Fitting a minibinder to an arginine-rich surface of an ankyrin repeat protein

A surface crowded with arginines poses a double problem: their charged tips need polar partners or water, while their long stems and the nonpolar patches between them offer places to pack. Such is the site on this ankyrin repeat protein from Micrococcales.

The target sequence: MVYPRAYFSAITNEAEFLADYEPSLARWADEDGSTLLMRALRNADPTSRVAIATRLLDDGADAAAATESHVNALHVLLSATAHDFTAEAPLLARLIDEGADINADSGSRWGTPLQTLSRTLKFSDETLGPFYDVLFARPGLDVTTPSSVGRSVTESAQAAIRRRADLLARCHAHTRTHAPR

The starting binder, 68 residues long: MTEEEKLKEEVLEWLVSEFELLVKRIGPGATLEELRDHVSIQVNRFPEIYEGLLEKAYEEVQRRLAAQ

Modelled complex:
């Protein structure tokens, strides 16, 4: 049996993906709970990533899905090795709006999605700005509760202060704005 | 200092901090392989950045533990 090219969304461009794609594939997941949307979010080319993921979401992909290890679409997107952060910010916002858990804790290796992003030290705080804007616009973003990595997001930023001073500042501002009275 | 050299210093500081955190959680016998697993998401995605730095972080934390 020849598998449809659409299952290889991590390595295809949009035209290759669409060649044998059908909308019912948008809800497909493997035995570990990894979705076709998650595969698309691993695509190394940000243009293909956005195009394919948007098509899958348009066709009913479950943005809220998580693997058996609690890895969700946000973890996958925020762990990518290349980004067009400005062009991808609407995709990040859409994933959250369509139910991806912004605070999902996927164990000591991943932590929360923002911890995954913060640990990607190749990207400076300035570069990460468009994604920070999306994430910190969400009142439900939890930056104070320690995750399975052993730290909160705030503490993670402090531990990498030379690289994550803006993240730390945003964490403090978020806490002040959303602290209980 | 080059951008690459600055990044490697910042990565080394982060790795030392991560290994100290790992030691607090699983004890002073935490190994280099356990550190590698702990940061495997980053190491596997950006291997050039981490080359040699895991070993340096391990040695630094071992030195700190021996000084206690």
């Amino acid at each position: 049996m020849v598998y449809p090219r659409a299952y290889f969304s991590a390595i295809t461009n949009e035209a290759e993906f669409l060649a044998d794609y059908e909308p019912s594939l948008a809800r497909w997941a493997d035995e570990d709970g990894s979705t076709l949307l998650m595969r698309a979010l691993r695509n190394a080319d940000p243009t293909s990533r956005v195009a394919i993921a948007t098509r899958l979401l348009d066709d009913g992909a479950d943005a809220a899905a998580a693997t058996e290890s609690h890895v969700n679409a946000l973890h996958v997107l925020l762990s990518a090795t290349a980004h067009d952060f400005t062009a991808e910010a609407p995709l990040l916002a859409r994933l959250i709006d369509e139910g991806a858990d912004i605070n999902a804790d996927s164990g000591s290796r991943w932590g929360t999605p923002l911890q995954t992003l913060s640990r990607t030290l190749k990207f400076s705080d300035e570069t990460l700005g468009p994604f920070y804007d999306v994430l910190f616009a969400r009142p439900g973003l939890d930056v104070t509760t320690p995750s399975s990595v052993g730290r909160s997001v705030t503490e993670s930023a402090q531990a990498a202060i030379r690289r994550r001073a803006d993240l730390l500042a945003r964490c403090h501002a978020h806490t002040r704005t959303h602290a209980p009275r | 200092m080059t951008e690459e050299e600055k990044l490697k210093e910042e990565v080394l500081e982060w790795l030392v901090s991560e290994f100290e955190l790992l030691v607090k959680r699983i004890g002073p016998g935490a190994t280099l392989e356990e550190l590698r697993d702990h940061v495997s998401i980053q190491v596997n995605r950006f291997p050039e950045i981490y080359e040699g730095l895991l070993e340096k972080a391990y040695e630094e934390v071992q030195r700190r533990l021996a000084a206690q």

Every structure here, and every gain or loss in binding, is a computational estimate rather than a measurement. Each variant is compared with the parent sequence, the best design up to that point. Substitutions are always in the binder.

We begin with lysine in place of Phe46, a loop residue resting against the target's Thr81, Thr120 and Lys122. This is predicted to be severely damaging, and no reliable pose emerges. Probably the ring's packing is missed, and a positive charge beside Lys122 adds repulsion.

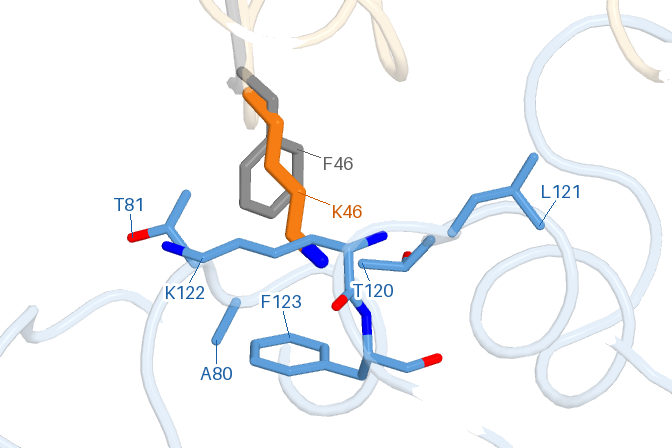
Lysine at binder position 46, overlaid on the parent's pose near target Thr81, Thr120 and Lys122, with the old side chain gray, the new one orange and target residues blue. These views use one predicted model apiece and draw its polar contacts as dashes; the text counts only contacts that most of the models share.

Next come phenylalanine in place of Trp14, asparagine in place of Leu21 and histidine in place of Phe46. On the target, Trp14 covers Arg119 and Leu121, and Leu21 meets Gly150 and Arg151. The variant is a poorer predicted binder, with an uncertain placement. All three changes reduce nonpolar surface, but their effects cannot be separated.

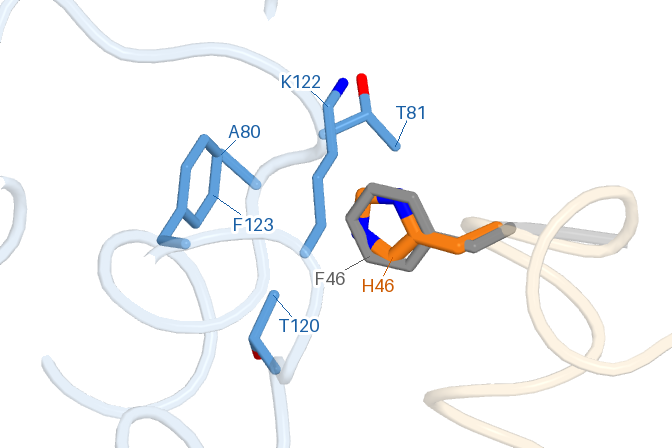
Histidine at binder position 46, near target Thr81, Thr120 and Lys122.

Lysine in place of Ser40 alters a second-helix residue that only grazes the target's Arg109. It underperforms in silico and cannot be docked convincingly, plausibly because it brings like charges together.

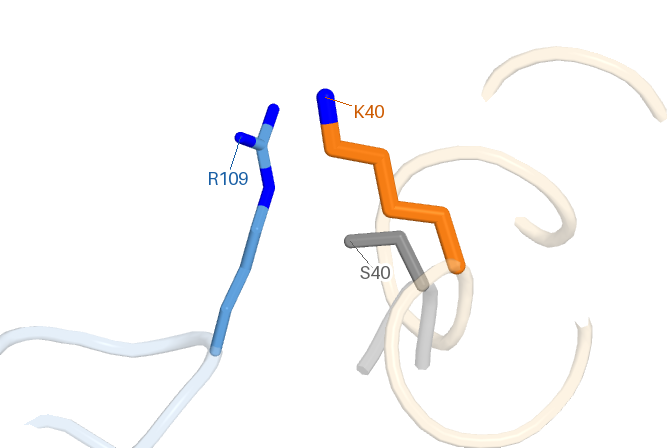
Lysine at binder position 40, beside target Arg109.

With glutamate in place of Lys6, the change falls on a first-helix residue that has no stable target contact. The variant is predicted to bind more tightly and becomes the parent sequence. Glu6 has no stable partner either, so the benefit may be longer-range attraction to the positive site.

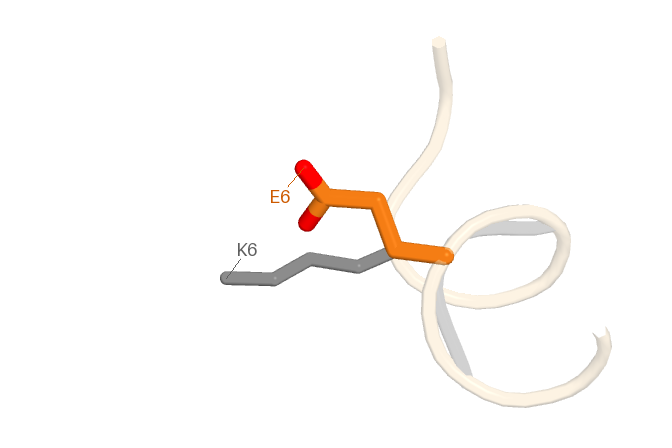
Glutamate at binder position 6, with no target residue close enough to draw.

Valine in place of Ile41 trims a second-helix side chain lying against the target's Arg109 and Trp110. The substitution is predicted to be advantageous and is kept. Valine holds both contacts, suggesting that the smaller group fits this space more comfortably.

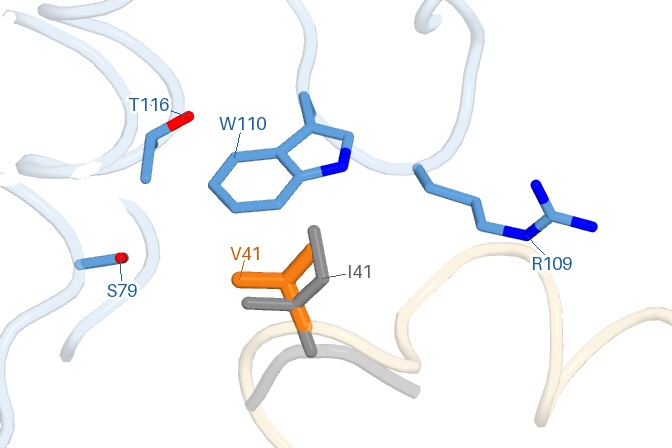
Valine at binder position 41, by target Arg109 and Trp110.

One variant then combines glutamate in place of Val11, which touches the target's Leu121, with leucine in place of both Val41 and Gln42, the latter a neighbor of the target's Arg119. It is predicted to bind much more weakly and has no trustworthy pose. A charge against Leu121, crowding at 41 or lost polarity at 42 could each contribute.

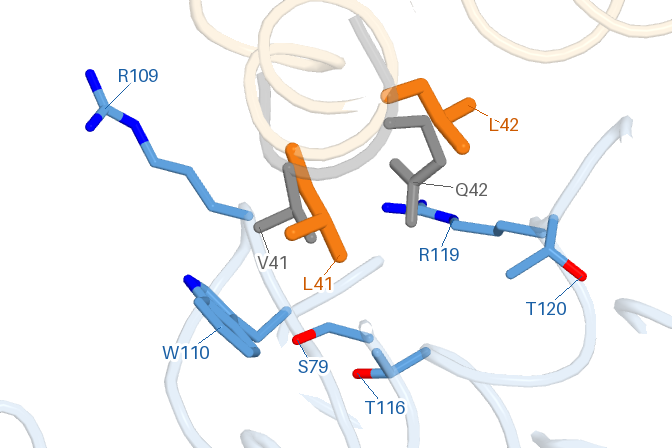
Leucines at binder positions 41 and 42, near target Arg109, Trp110 and Arg119.

Isoleucine in place of Val16 and glutamate in place of Lys24 change first-helix residues that make no lasting contact with the target. The pair underperforms in silico. Neither new residue engages the target, so the contacts offer no explanation.

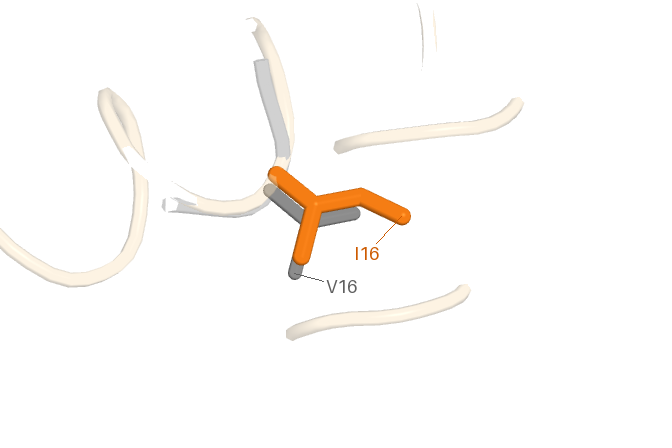
Isoleucine at binder position 16, with no target residue in drawing range.

Methionine in place of Val41 returns to the spot against the target's Arg109 and Trp110. Weaker binding is predicted. Methionine reaches Trp110 but loses Arg109, and a hydrogen bond from the binder's Tyr50 to the target's Arg119 backbone disappears. A compact, branched side chain seems to fit better.

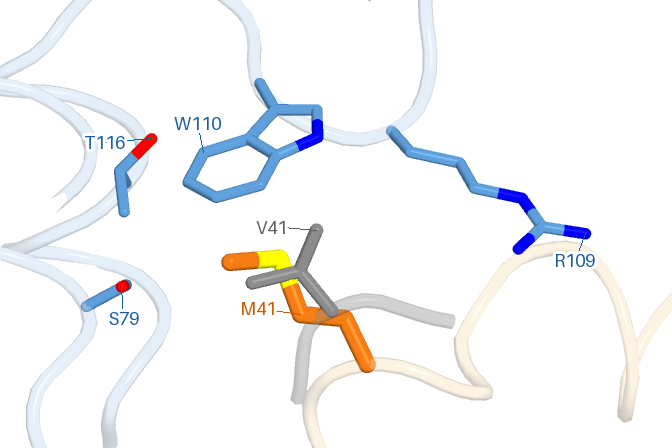
Methionine at binder position 41, near target Arg109 and Trp110.

Glutamine in place of Arg45 is paired with histidine in place of Phe46. Arg45 packs against the target's Ser79 and Thr81 and hydrogen-bonds to Ser79 through both its side chain and backbone; Phe46 sits next door. The result is a far poorer predicted binder. Gln45 keeps the backbone bond and Thr81 and gains a bond to Thr120, but lets go of the Ser79 side chain. His46 retains only Lys122, which the binder's Ile49 no longer touches. The new bond apparently cannot repay the lost packing.

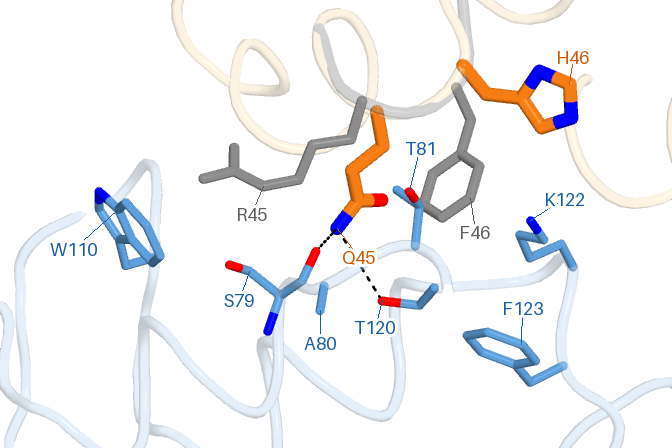
Glutamine and histidine at binder positions 45 and 46, near target Ser79, Thr81, Thr120 and Lys122.

Now take threonine in place of Arg25, which brushes the target's loop around Val149, and methionine in place of Asp37, which forms a salt bridge with the target's Arg109. Together they are predicted to be highly damaging, leaving the pose unresolved. Losing the bridge is a plausible cause, though it is not tested alone.

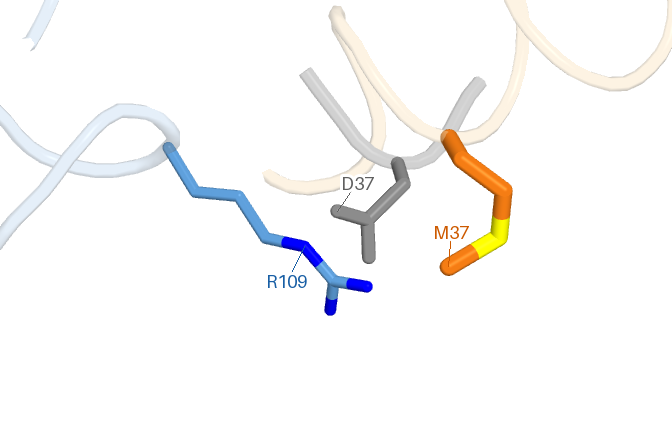
Methionine at binder position 37, beside target Arg109.

Three conservative substitutions follow: arginine in place of Lys8, isoleucine in place of Val16 and aspartate in place of Glu34, none at a position in steady contact with the target. This variant outperforms in silico, and all three carry forward. The new residues also stay clear, and the binder's Tyr50 loses its hydrogen bond, so contacts do not account for the gain. Ile16 has now appeared on both sides of the ledger.

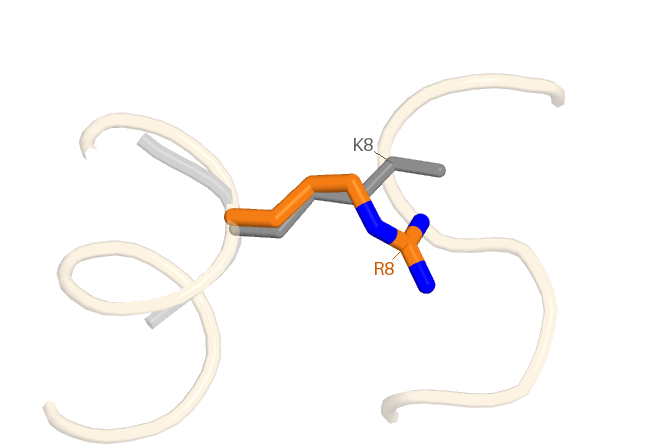
Arginine at binder position 8, with no target residue near enough to show.

Methionine in place of Glu10 comes with glycine in place of Phe46. Glu10 lies along the target's Arg162 and Arg163, pairing with the latter's charge, while Phe46 still spans Thr81, Thr120 and Lys122. The variant is predicted to bind more weakly. Met10 preserves the packing without the salt bridge, Gly46 holds nothing, and the binder's Leu7, His38 and Arg45 shed contacts. A new bridge from its Glu6 to Arg162 seems insufficient compensation.

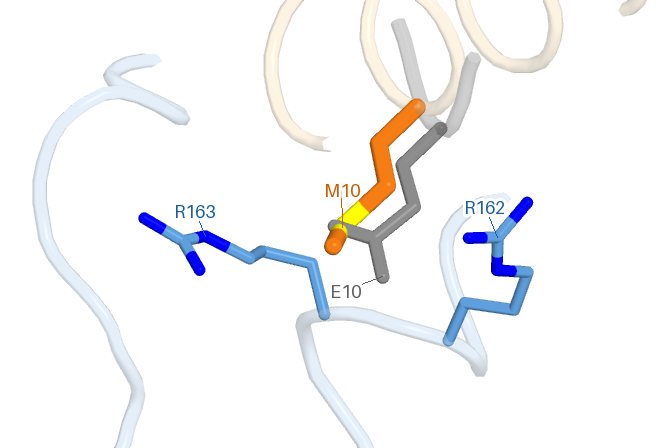
Methionine at binder position 10, by target Arg162 and Arg163.

Tyrosine in place of Asp37, the partner of the target's Arg109, is combined with glutamate in place of Asn44, which has no regular partner. This is a better predicted binder and becomes the parent sequence. Tyr37 packs against Arg109, Glu44 takes over the salt bridge, and the binder's Ser40 adds a hydrogen bond. Serving both the arginine's flank and its charge likely helps, although neither substitution can be credited alone.

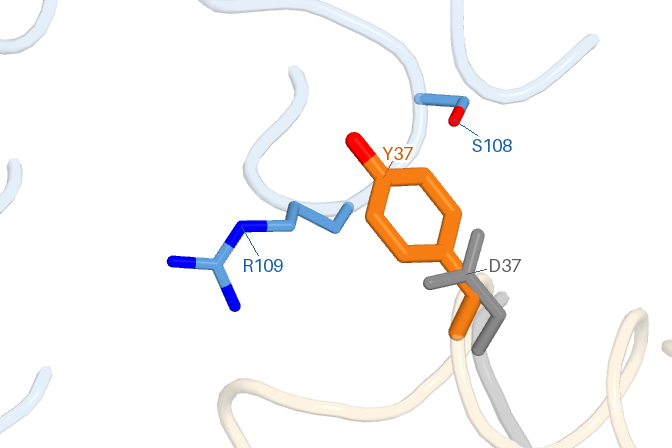
Tyrosine at binder position 37, near target Ser108 and Arg109.

Arginine in place of Glu18 changes the first-helix residue that forms salt bridges with the target's Arg119 and Arg151. Predicted binding falls sharply, and no dependable pose remains. Most likely, attraction to both arginines has turned into repulsion.

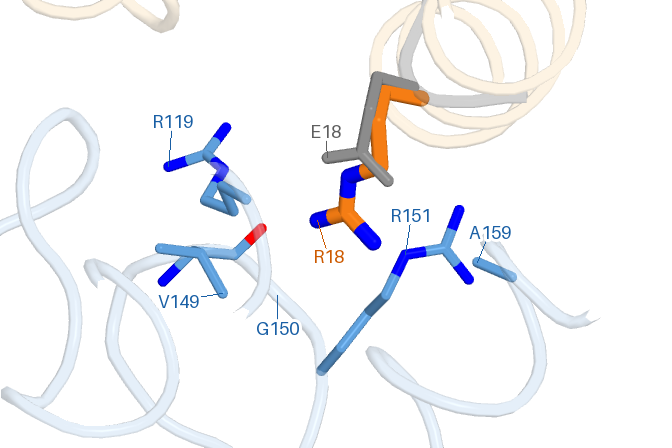
Arginine at binder position 18, overlaid on the parent's pose near target Arg119 and Arg151.

Tyrosine in place of Leu7, which contacts the target's Leu121, Lys122 and Arg163, accompanies isoleucine in place of Val41, against Arg109 and Trp110. The combination underperforms in silico. Tyr7 gains a hydrogen bond to the Lys122 backbone but loses Arg163, while Ile41 keeps valine's partners. Elsewhere in the binder, Glu6 bridges to Arg162, but Arg45 and Ile49 lose packing. Extra bulk may unsettle the fit, consistent with the earlier preference for valine.

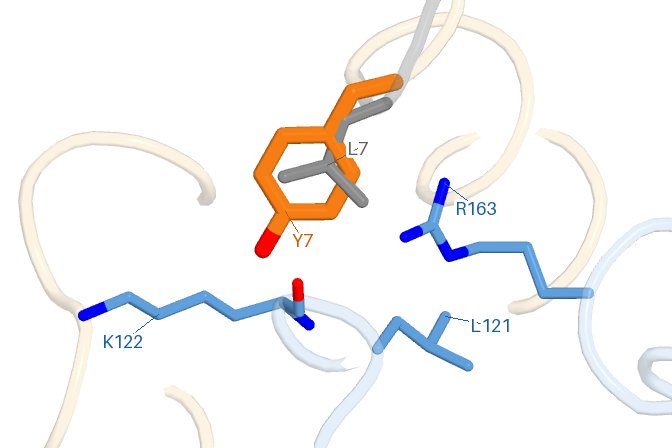
Tyrosine at binder position 7, near target Leu121, Lys122 and Arg163.

Lysine in place of Glu6 and leucine in place of Val39 affect residues that just skim the target's Arg162 and Arg119, respectively. The variant is predicted to bind far more weakly. Lys6 makes no steady contact and Leu39 remains marginal. The binder's Trp14 reaches Ala160 and Tyr50 regains its bond, but Leu7 loses Leu121 and Lys122, and Glu10 its bridge to Arg162. Undoing the earlier charge reversal probably contributes.

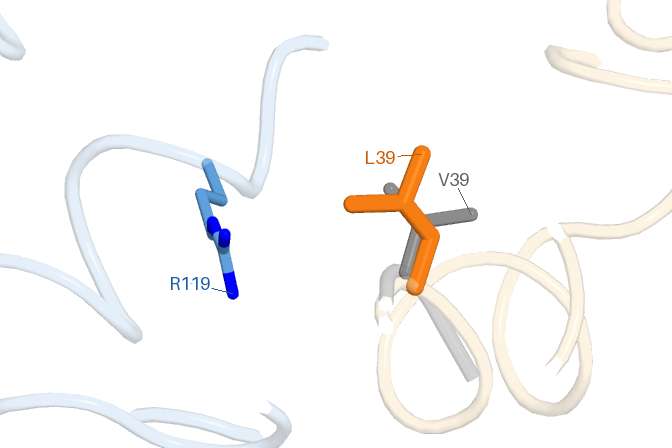
Leucine at binder position 39, near target Arg119.

Another variant carries lysine in place of Glu10, tyrosine in place of Trp14 and methionine in place of Arg25. On the target, Glu10 bridges Arg162 and Arg163, Trp14 covers Arg119 and Leu121, and Arg25 lightly meets the Val149 loop. It underperforms badly in silico, without a credible pose. Lysine facing two arginines is the obvious suspect, though the other changes may matter.

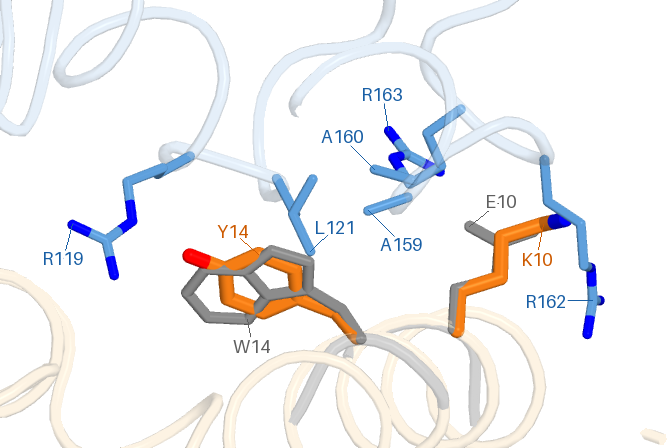
Lysine and tyrosine at binder positions 10 and 14, overlaid on the parent's pose near target Arg119, Leu121, Arg162 and Arg163.

The best design overall is therefore the parent sequence that acquired Tyr37 and Glu44, and that also carries Glu6, Arg8, Ile16, Asp34 and Val41. It is a far better predicted binder than the start, with a confidently modelled interface.

Its sequence: MTEEEELREEVLEWLISEFELLVKRIGPGATLEDLRYHVSVQVERFPEIYEGLLEKAYEEVQRRLAAQ

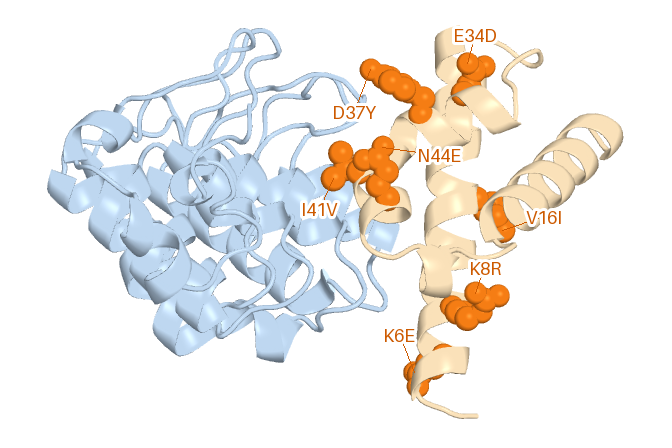
The final complex, with the target pale blue, the binder pale orange and side chains that differ from the start shown as orange spheres.

The predictions favor a binder that meets this target's arginines with acids and packs closely between them. On the first helix, that means Glu18 for the target's Arg119 and Arg151, Glu10 and Glu13 toward Arg162 and Arg163, and an acid nearby at position 6. The binder's nonpolar Leu7, Val11 and Trp14 cover the target's Leu121, and its Leu21 lies against Gly150 and Arg151, though these are only changed in combinations.

On the second helix, the models favor surrounding the target's Arg109 with aromatic Tyr37, small polar Ser40 and acidic Glu44, with compact Val41 also reaching Trp110. The binder's Arg45 bonds to the target's Ser79, so a positive charge can have a place, and Phe46 supplies a nonpolar ring against Thr81, Thr120 and Lys122. What the predictions discourage is positive charge facing the target's basic residues, notably at 18, 40 and 46, more bulk at 41, and giving up the ring at 46.